# Minibinder design against halocyanin

The target was halocyanin, a blue copper protein from Halobacteria; the sequence used may represent just one domain. The binding site was a patch of surface loops, approached by a helical minibinder of 86 residues.

Target sequence: MGFAGCLGDDEIEGGTYGDWFRGANNFEGTVDRTGESEVVVEVGSGNGLSYDPAAVRISIGTTVVWDWTGIGGRHDVVELDGAFESELYLEEGRHFTHTFEEPGVYKYVCTPHRTSGMKGAVQVVE

Starting binder: QLNLSGLSPNEIKAFLFNAIYRMLKEGRVKVRGSLEEKLESMKRITRRYAPIYAAGIDDPDLVARIADDVIESLEYNLDELFKNQR

A model of the two together, with the target as the first chain:
């Protein structure tokens, strides 16, 4: 399945994410990783209070691996509607994974830093 | 909006968070007493430093919210913060 041409929608008000990424750390558009079986997202990147990439596009069946840097104190990965939720982790390491089986947009936050711009999203396409 | 130094409120929160976190965790500033007393000291210290980090922001309500947001973030790390405190 070749779902091309979605890159511009990320930056349109009311687009893929609405205003979700307003004030977010490290959002520079959606990084396309469709066709990959496994994708890594850093937890505590940059100044320690960001996910890298903040937004990623994947195919159905892709496993996302969240990899803590150990910077910024405790972080977690909590999807707004409860589709997935990690524990809080302080130490560096790959503490959480999720395999995405349904298309959609999954918005998530770091609970300790939810008011400080530590937000992410996974866009799952067919 | 950006402050006069070019940092957003969220960037300022990150710098403030990291500064207070290191200051307390490393024992560079001493806090004492019960957990509740240490927590109140942490809040007071954070509020004292927030205007310094947010010097380019003219809105005192925003500066106060920056402090409050950082305090909330620090509260998830109390065991680490007070590890080297009495």
């Amino acid at each position: 399945m070749g779902f091309a041409g979605c890159l511009g929608d990320d930056e349109i008000e009311g687009g893929t994410y609405g205003d979700w990424f307003r004030g977010a750390n490290n959002f520079e558009g959606t990084v396309d990783r469709t066709g990959e079986s496994e994708v890594v997202v850093e937890v505590g990147s940059g100044n320690g209070l960001s996910y890298d990439p903040a937004a990623v596009r994947i195919s159905i069946g892709t496993t996302v691996v969240w990899d803590w840097t150990g910077i910024g104190g405790r972080h977690d990965v909590v999807e707004l509607d409860g589709a997935f939720e990690s524990e809080l982790y302080l130490e560096e390491g790959r503490h959480f994974t999720h395999t995405f089986e349904e298309p959609g947009v999954y918005k998530y936050v770091c609970t300790p830093h939810r008011t400080s711009g530590m937000k992410g999203a996974v866009q799952v396409v067919e | 909006q950006l402050n006069l130094s070019g940092l957003s409120p969220n960037e300022i929160k990150a710098f403030l968070f990291n500064a207070i976190y290191r200051m307390l965790k490393e024992g560079r500033v001493k806090v004492r007493g019960s957990l509740e007393e240490k927590l109140e000291s942490m809040k007071r210290i954070t509020r004292r430093y927030a205007p310094i980090y947010a010097a380019g922001i003219d809105d005192p309500d925003l500066v106060a919210r920056i402090a409050d947001d950082v305090i909330e973030s620090l509260e998830y790390n109390l065991d680490e913060l007070f590890k080297n405190q009495r």

Nothing was measured in the lab: every structure and every effect described here was a computed prediction.

In the starting model, binder helix 1 lay against target Gly23, Asn47, Gly72, Gly73, His113, Thr115 and Ser116. Helix 3 met target Arg74, Leu90, Thr111, Pro112 and Thr115. Each variant was made from, and compared with, the best design at that point, called the template. All changes refer to the binder.

## Contacts at target Thr115, Gly73 and Gly23

Under p.Lys13Arg/p.Asp69Leu, predicted binding was far worse. Binder Lys13, in helix 1, had hydrogen-bonded to the backbone of target Thr115 and rested on Ser116, while Asp69, in helix 3, lay against Thr115. The variant could not be placed reliably on the target. Arginine kept the charge but was bulkier, and leucine removed a charge, so either might have disturbed this polar corner.

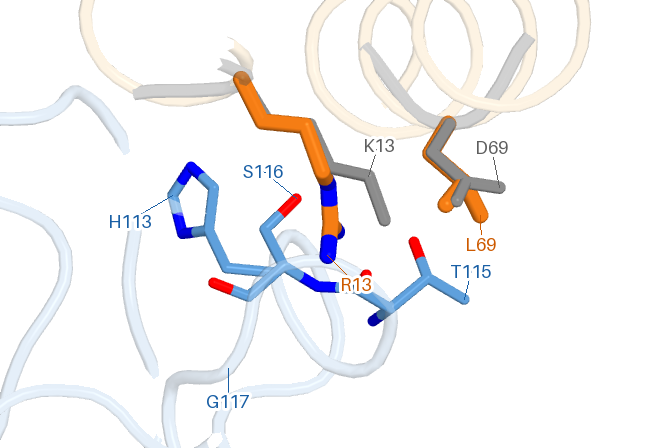
p.Lys13Arg/p.Asp69Leu overlaid on the template's pose near target Thr115 and Ser116, with old side chains gray, new ones orange and target residues blue. Dashes in these pictures mark polar contacts in a single prediction; the text counts only contacts that most of the models share.

With p.Tyr21Phe/p.Lys30Val, the binder's modelled hold on the target tightened. Position 21, in helix 1, still lay on target Gly73, and loop position 30 had no lasting target contact in either form. Binder Phe17 now also reached Gly73 and Asn10 gained a hydrogen bond to the backbone of target Ser116, although Asp69 no longer packed against Thr115. A ring without a hydroxyl may have suited the bare glycine backbone, but the changes were not tested separately. Both were carried forward in the new template.

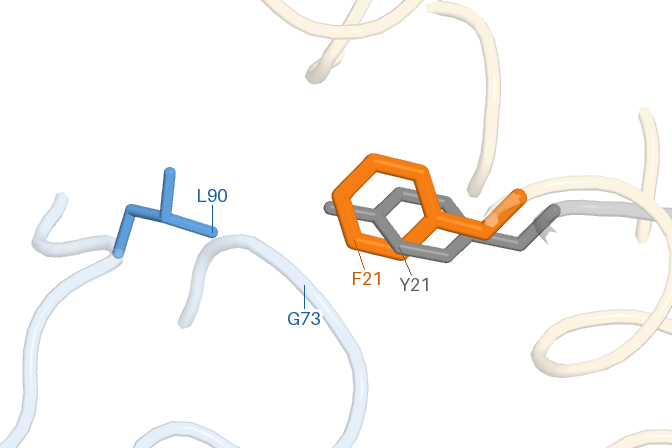
p.Tyr21Phe beside target Gly73 and Leu90.

When p.Asn10Leu/p.Phe21Asn was put into the binder, predicted affinity fell sharply. Asn10, in helix 1, had hydrogen-bonded to target Asn25 and to the backbones of Gly23 and Ser116, which a leucine side chain cannot do. Asparagine at 21 removed the ring covering target Gly73. No dependable pose emerged, and either loss could have been responsible.

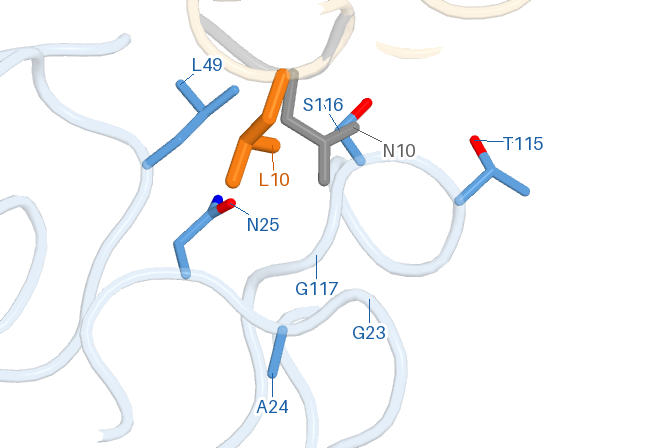
p.Asn10Leu overlaid on the template's pose near target Gly23, Asn25 and Ser116.

## Helix 3 at target Arg74 and Pro112

Relative to the template, p.Glu72Asn/p.Asn77Tyr seemed to strongly disfavor complex formation in the prediction. Binder Glu72 had only grazed target Thr115, whereas Asn77 had lain against Arg74 and hydrogen-bonded to its backbone. The variant's position was uncertain. Replacing a compact amide with a large ring was the likelier cause, though that remained an inference.

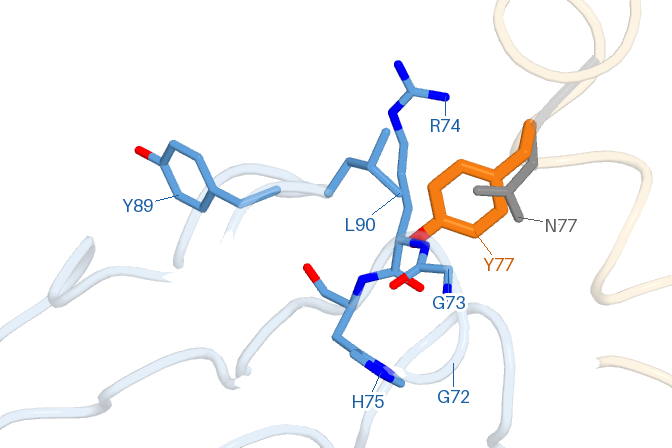
p.Asn77Tyr overlaid on the template's pose near target Gly73, Arg74 and Leu90.

Next came p.Asn10Asp/p.Tyr76Leu, which greatly worsened computed binding. Aspartate kept the shape of binder Asn10 but lacked the amide NH₂ that can donate hydrogen bonds to backbone carbonyls. Tyr76 had covered target Thr111 and Pro112, with its own backbone bonded to Arg74, and leucine offered less flat surface. With no reliable pose, the two effects could not be told apart.

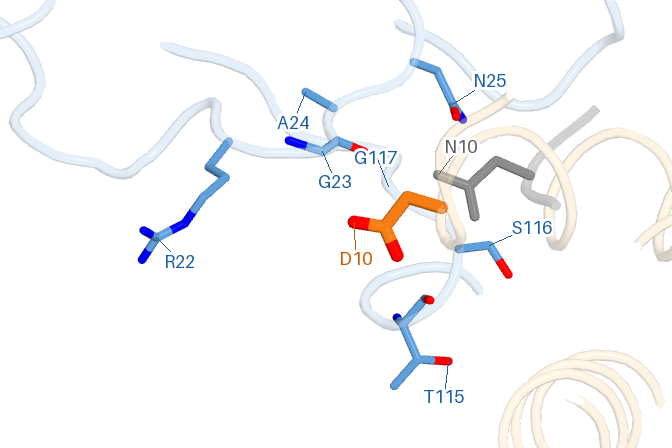
p.Asn10Asp among target Gly23, Asn25 and Ser116.

p.Asn18His/p.Tyr76Gly was expected to weaken binding severely. Binder Asn18, in helix 1, had hydrogen-bonded to the backbone of target Asn47, a geometry that histidine might not reproduce. Glycine at 76 removed the whole side chain from target Thr111 and Pro112, and it also tends to destabilize helices. The model found no convincing placement.

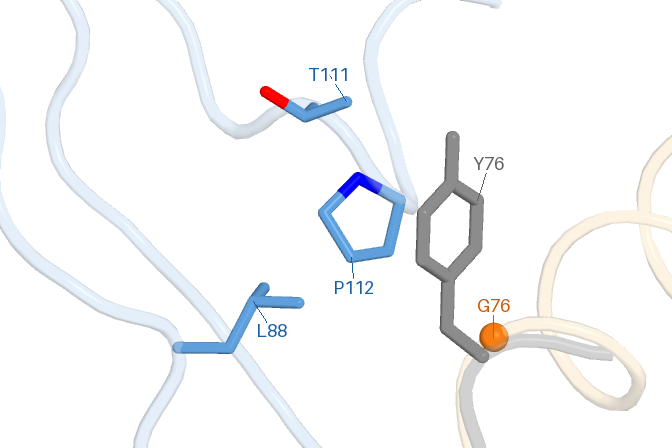
p.Tyr76Gly overlaid on the template's pose near target Leu88, Thr111 and Pro112.

## Helix 1 along the target loops

Under p.Phe21Arg/p.Ser41Ile, modelled binding was much worse. Binder Arg21 still lay on target Gly73, and position 41, in helix 2, made no consistent contact before or after. Binder Phe17 left Gly73 and gained Leu49, Asn10 lost its bond to the Ser116 backbone, and Asp69 packed against Thr115 again. A flexible, charged chain may have been a poor substitute for the ring, although an effect of Ile41 on the fold was also possible.

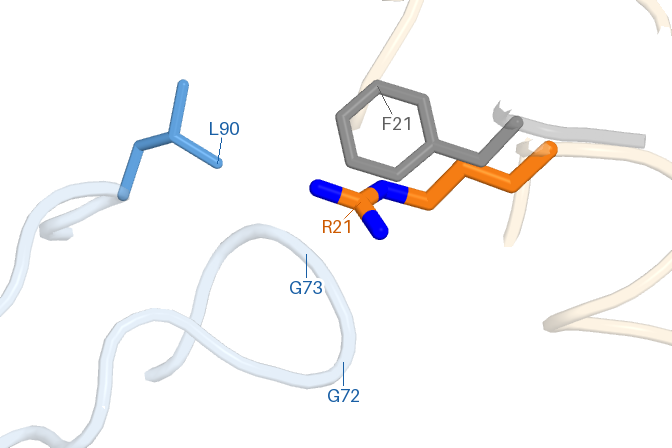
p.Phe21Arg beside target Gly72, Gly73 and Leu90.

With p.Asn10Thr/p.Asp69Leu, the predicted hold loosened greatly. Threonine was polar but probably too short to reproduce the bonds from binder Asn10 to target Gly23, Asn25 and Ser116. Leucine could not make the hydrogen bond that Asp69 formed with target Thr115 in this template. As with the earlier Leu69 variant, no trustworthy pose was obtained.

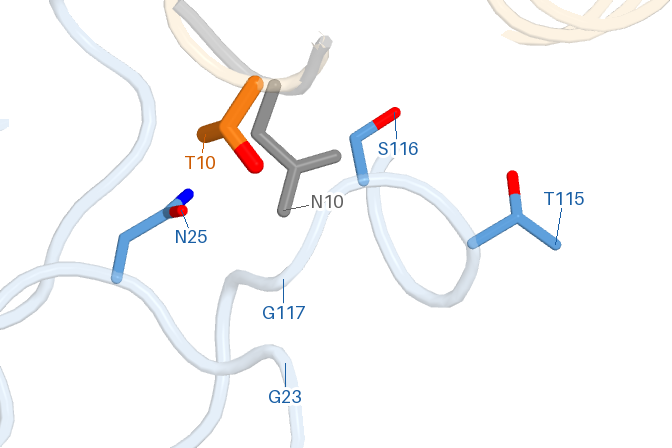
p.Asn10Thr overlaid on the template's pose near target Gly23, Asn25 and Ser116.

When p.Ala14Leu/p.Asp79Tyr was introduced, computed affinity dropped steeply. Binder Ala14 had sat against target Asn47 and Leu49, where a larger side chain might not fit. Asp79, in helix 3, had formed a salt bridge with target Arg74, which neutral tyrosine could not replace. The variant had no well-defined position on the target.

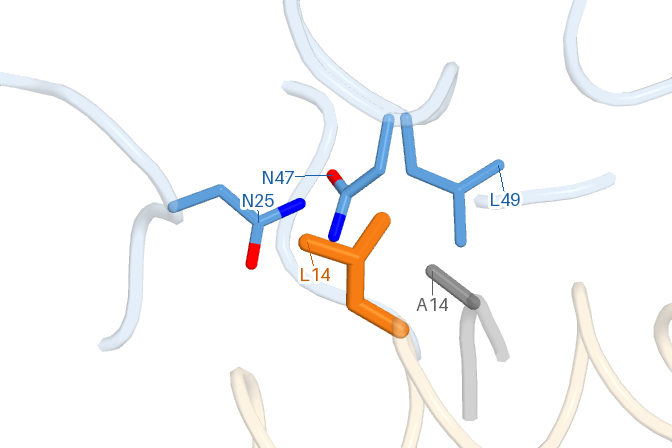
p.Ala14Leu beside target Asn25, Asn47 and Leu49.

## The helical scaffold and its interface anchors

Relative to the template, p.Leu35Val/p.Pro51Arg seemed to favor the modelled complex. Both positions were in helix 2, and neither had a steady target contact before or after. Binder Asp69 regained its packing on target Thr115, while Asn10 lost its bond to the Ser116 backbone. These shifts did not explain the gain. Removing a proline may have steadied the helix, but neither change was isolated. Both were kept, and this variant became the template.

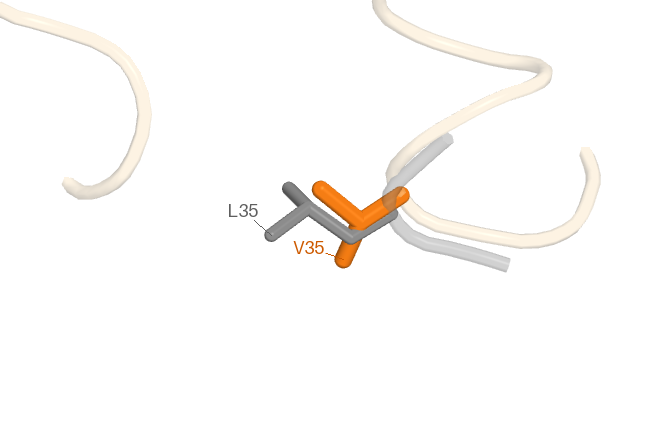
p.Leu35Val, with no target residue near enough to be drawn.

The pair p.Phe15Tyr/p.Arg44Glu tended to leave predicted binding alone. Position 15, in helix 1, and position 44, in helix 2, did not engage the target in either form. That probably explained why an added hydroxyl and a reversed charge were tolerated. The template was retained.

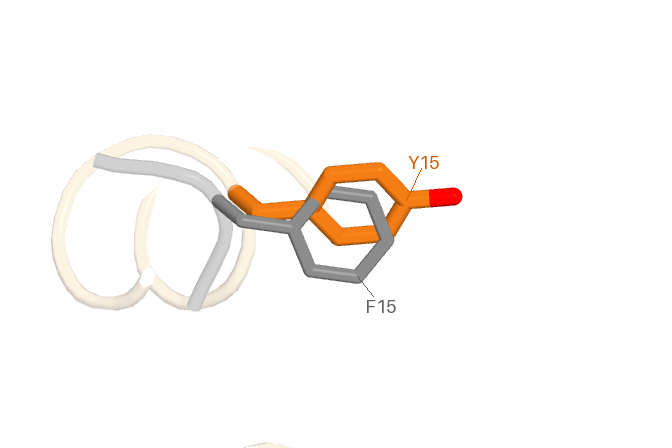
p.Phe15Tyr, with no target residue in drawing range.

p.Ser73Ile/p.Asp79Asn was expected to weaken binding greatly. Binder Ser73, in helix 3, had hydrogen-bonded to the backbone of target Pro112, and isoleucine replaced its hydroxyl with branched bulk. Asparagine at 79 kept the size of aspartate but not the charge that paired with target Arg74. Two polar anchors were thus altered together, and no reliable pose resulted.

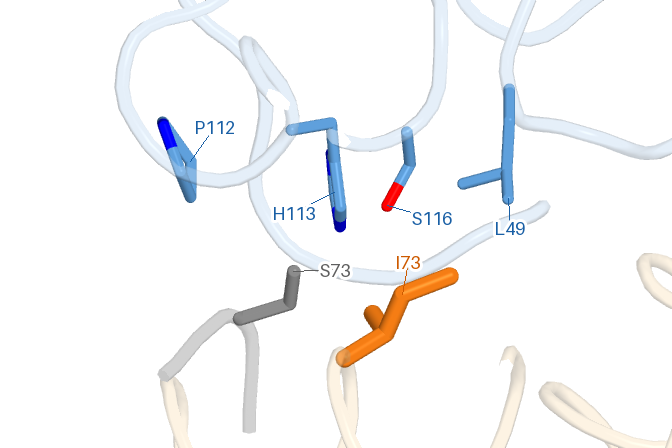
p.Ser73Ile near target Pro112, His113 and Ser116.

## Helix 1 at target Ser116 and Gly73

Under p.Asn10Leu/p.Phe21Leu, predicted binding was far worse. Binder Leu10 lay against target Gly23, Ser116 and Gly117 but lacked the hydrogen bond to the Gly23 backbone. Leu21 only brushed target Gly72 and Gly73. Binder Phe17 gained Leu49, but Lys13 came off Ser116, Ala14 came off Leu49, and the Tyr76 backbone lost its bond to Arg74. Nonpolar contact alone apparently did not make up for the amide and the ring.

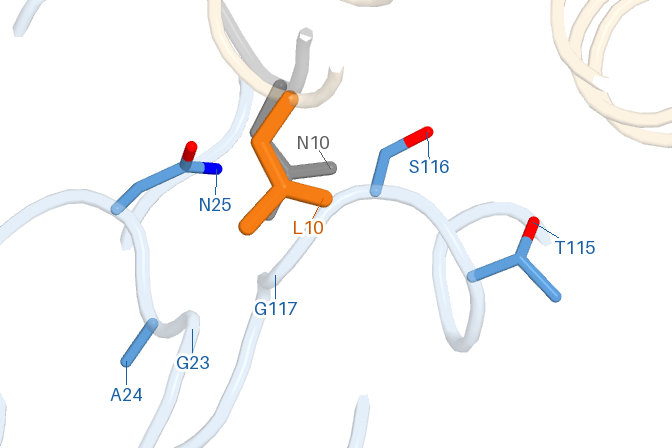
p.Asn10Leu among target Gly23, Ser116 and Gly117.

With p.Lys13Phe/p.Asp79Pro, the computed hold loosened greatly. Binder Phe13 touched target Leu49, His113 and Ser116 but gave up the lysine's bond to the Thr115 backbone. Pro79 lost the salt bridge to target Arg74 and may also have distorted helix 3. Binder Ser73 gained a hydrogen bond to His113, while Asp69 slipped off Thr115. The new contacts seemed a poor exchange for the two charged anchors.

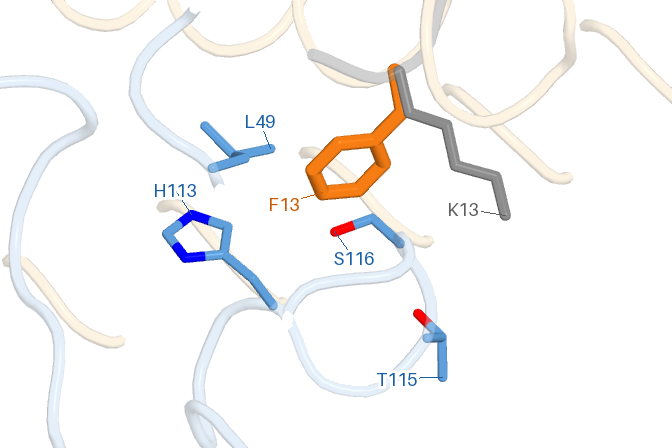
p.Lys13Phe beside target Leu49, His113, Thr115 and Ser116.

## Positions in and around the two contact helices

When p.Met23Glu/p.Glu75Lys was put into the binder, predicted affinity held about level. Position 23, in helix 1, and position 75, in helix 3, made no lasting target contact with old or new side chains. Even on the contact helices, altered charges appeared tolerable where they did not meet the target. Neither change was kept.

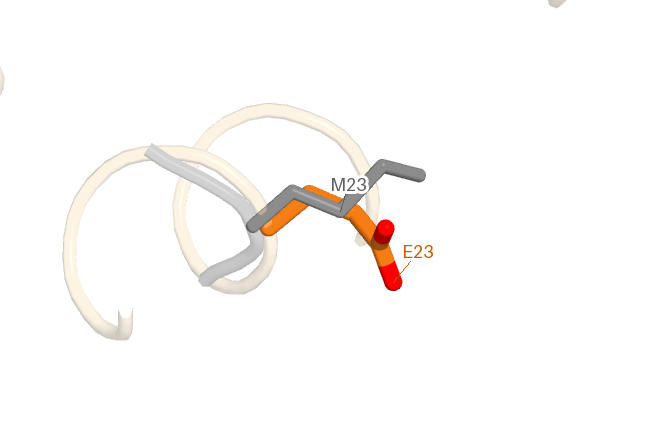
p.Met23Glu, with no target residue close enough to show.

Relative to the template, p.Phe21Tyr/p.Glu80Gln seemed to disfavor the predicted complex. The restored binder Tyr21 no longer rested on target Gly73 and only skimmed Leu90. Gln80, in helix 3, lay on Leu90 as glutamate had. This agreed with a preference for phenylalanine at 21, although tyrosine had reached Gly73 in the starting design and the lost charge at 80 might also have mattered.

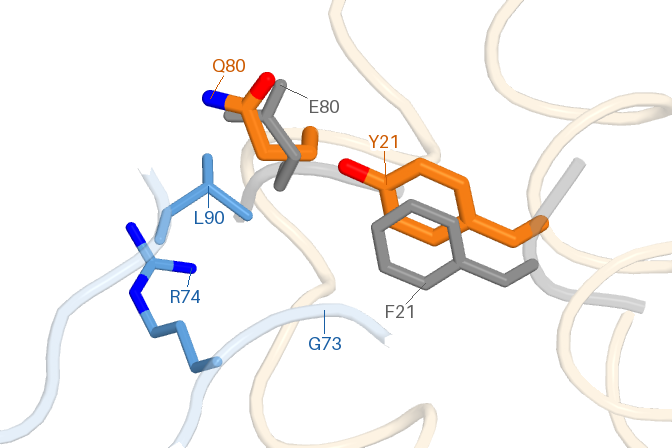
p.Phe21Tyr/p.Glu80Gln near target Gly73, Arg74 and Leu90.

Then came p.Ala14Glu/p.Phe21Tyr, which worsened modelled binding drastically and left the pose unresolved. Glutamate put a long, charged side chain where binder Ala14 had fitted against target Asn47 and Leu49, and tyrosine again replaced the ring on Gly73. The previous Tyr21 variant had suffered less, which pointed to Glu14. As with Leu14, crowding was a plausible reason.

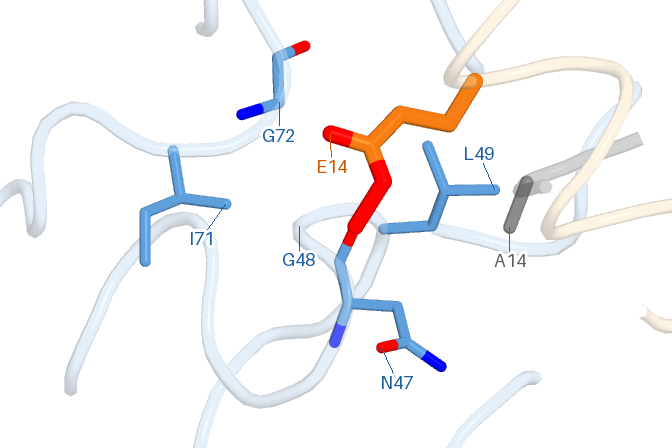
p.Ala14Glu beside target Asn47, Gly48 and Leu49.

p.Arg32Ser/p.Glu75Lys was expected to leave binding roughly as it was. Neither loop position 32 nor helix 3 position 75 engaged the target before or after, consistent with the earlier tolerance of Lys75. The template stayed in place.

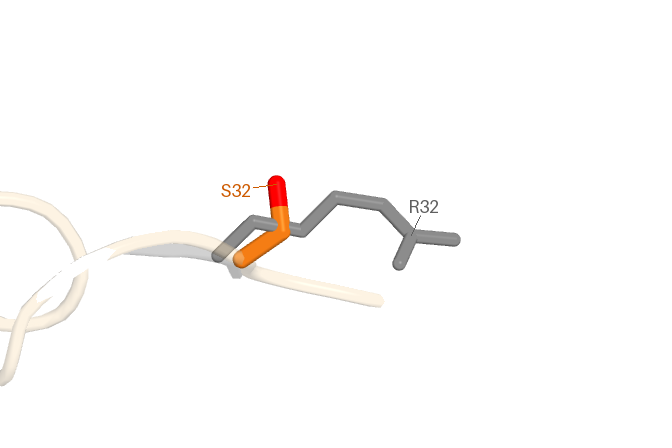
p.Arg32Ser, with no target residue near enough to appear.

Under p.Arg32Ser/p.Lys38Arg, predicted binding was essentially unaffected. Binder Ser32 again made no steady contact, and the change at 38, in helix 2, exchanged one positive side chain for another without engaging the target. These changes were not carried forward.

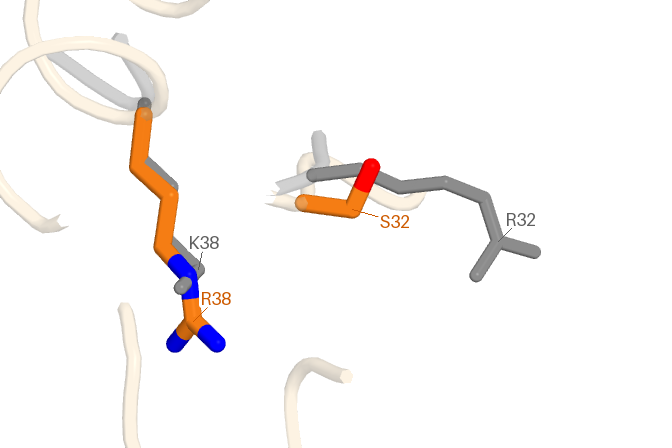
p.Arg32Ser/p.Lys38Arg, with no target residue in drawing range.

## The interface as a whole

The best design carried p.Tyr21Phe/p.Lys30Val/p.Leu35Val/p.Pro51Arg. It was predicted to bind better than the starting design, and its interface was modelled with confidence.

Final binder: QLNLSGLSPNEIKAFLFNAIFRMLKEGRVVVRGSVEEKLESMKRITRRYARIYAAGIDDPDLVARIADDVIESLEYNLDELFKNQR

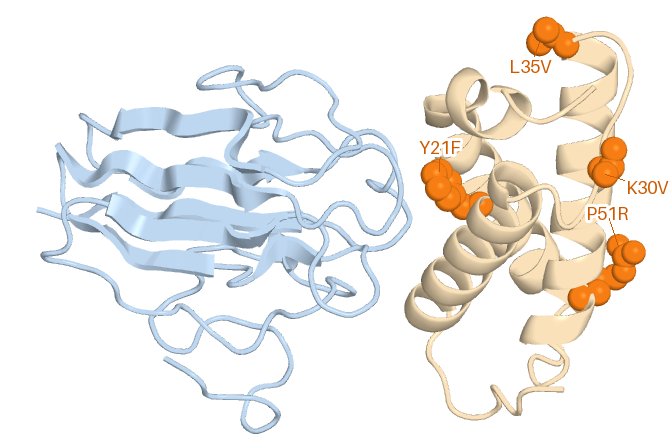
The final complex, with the target pale blue, the binder pale orange and the side chains that differ from the start as orange spheres.

Because every variant held two changes, the preferences at single positions were inferences. The predictions favored polar side chains able to reach the exposed backbone of the target's loops: binder Asn10 to Gly23, Lys13 to Thr115, Asn18 to Asn47, Ser73 to Pro112 and Asn77 to Arg74. They also favored a negative charge at binder position 79, paired with target Arg74. Binder Asp69 and Glu80 completed the contact at target Thr115 and Leu90.

Between these anchors, the predictions favored aromatic rings on flat patches: binder Phe21 on Gly73, Tyr76 on Thr111 and Pro112, and Phe17, which was never varied, on Gly72, Gly73 and His113. Position 14 appeared to need a side chain as small as alanine against target Asn47 and Leu49.

The changes to avoid, by these predictions, were trading polar anchors for hydrophobic bulk, enlarging position 14, removing the charge at 79 and replacing the rings at 21 or 76 with nonaromatic side chains. Even similar residues, such as Arg13, Asp10 and Asn79, appeared only in much poorer variants. Positions without target contact were generally more forgiving, and both computed gains included changes there.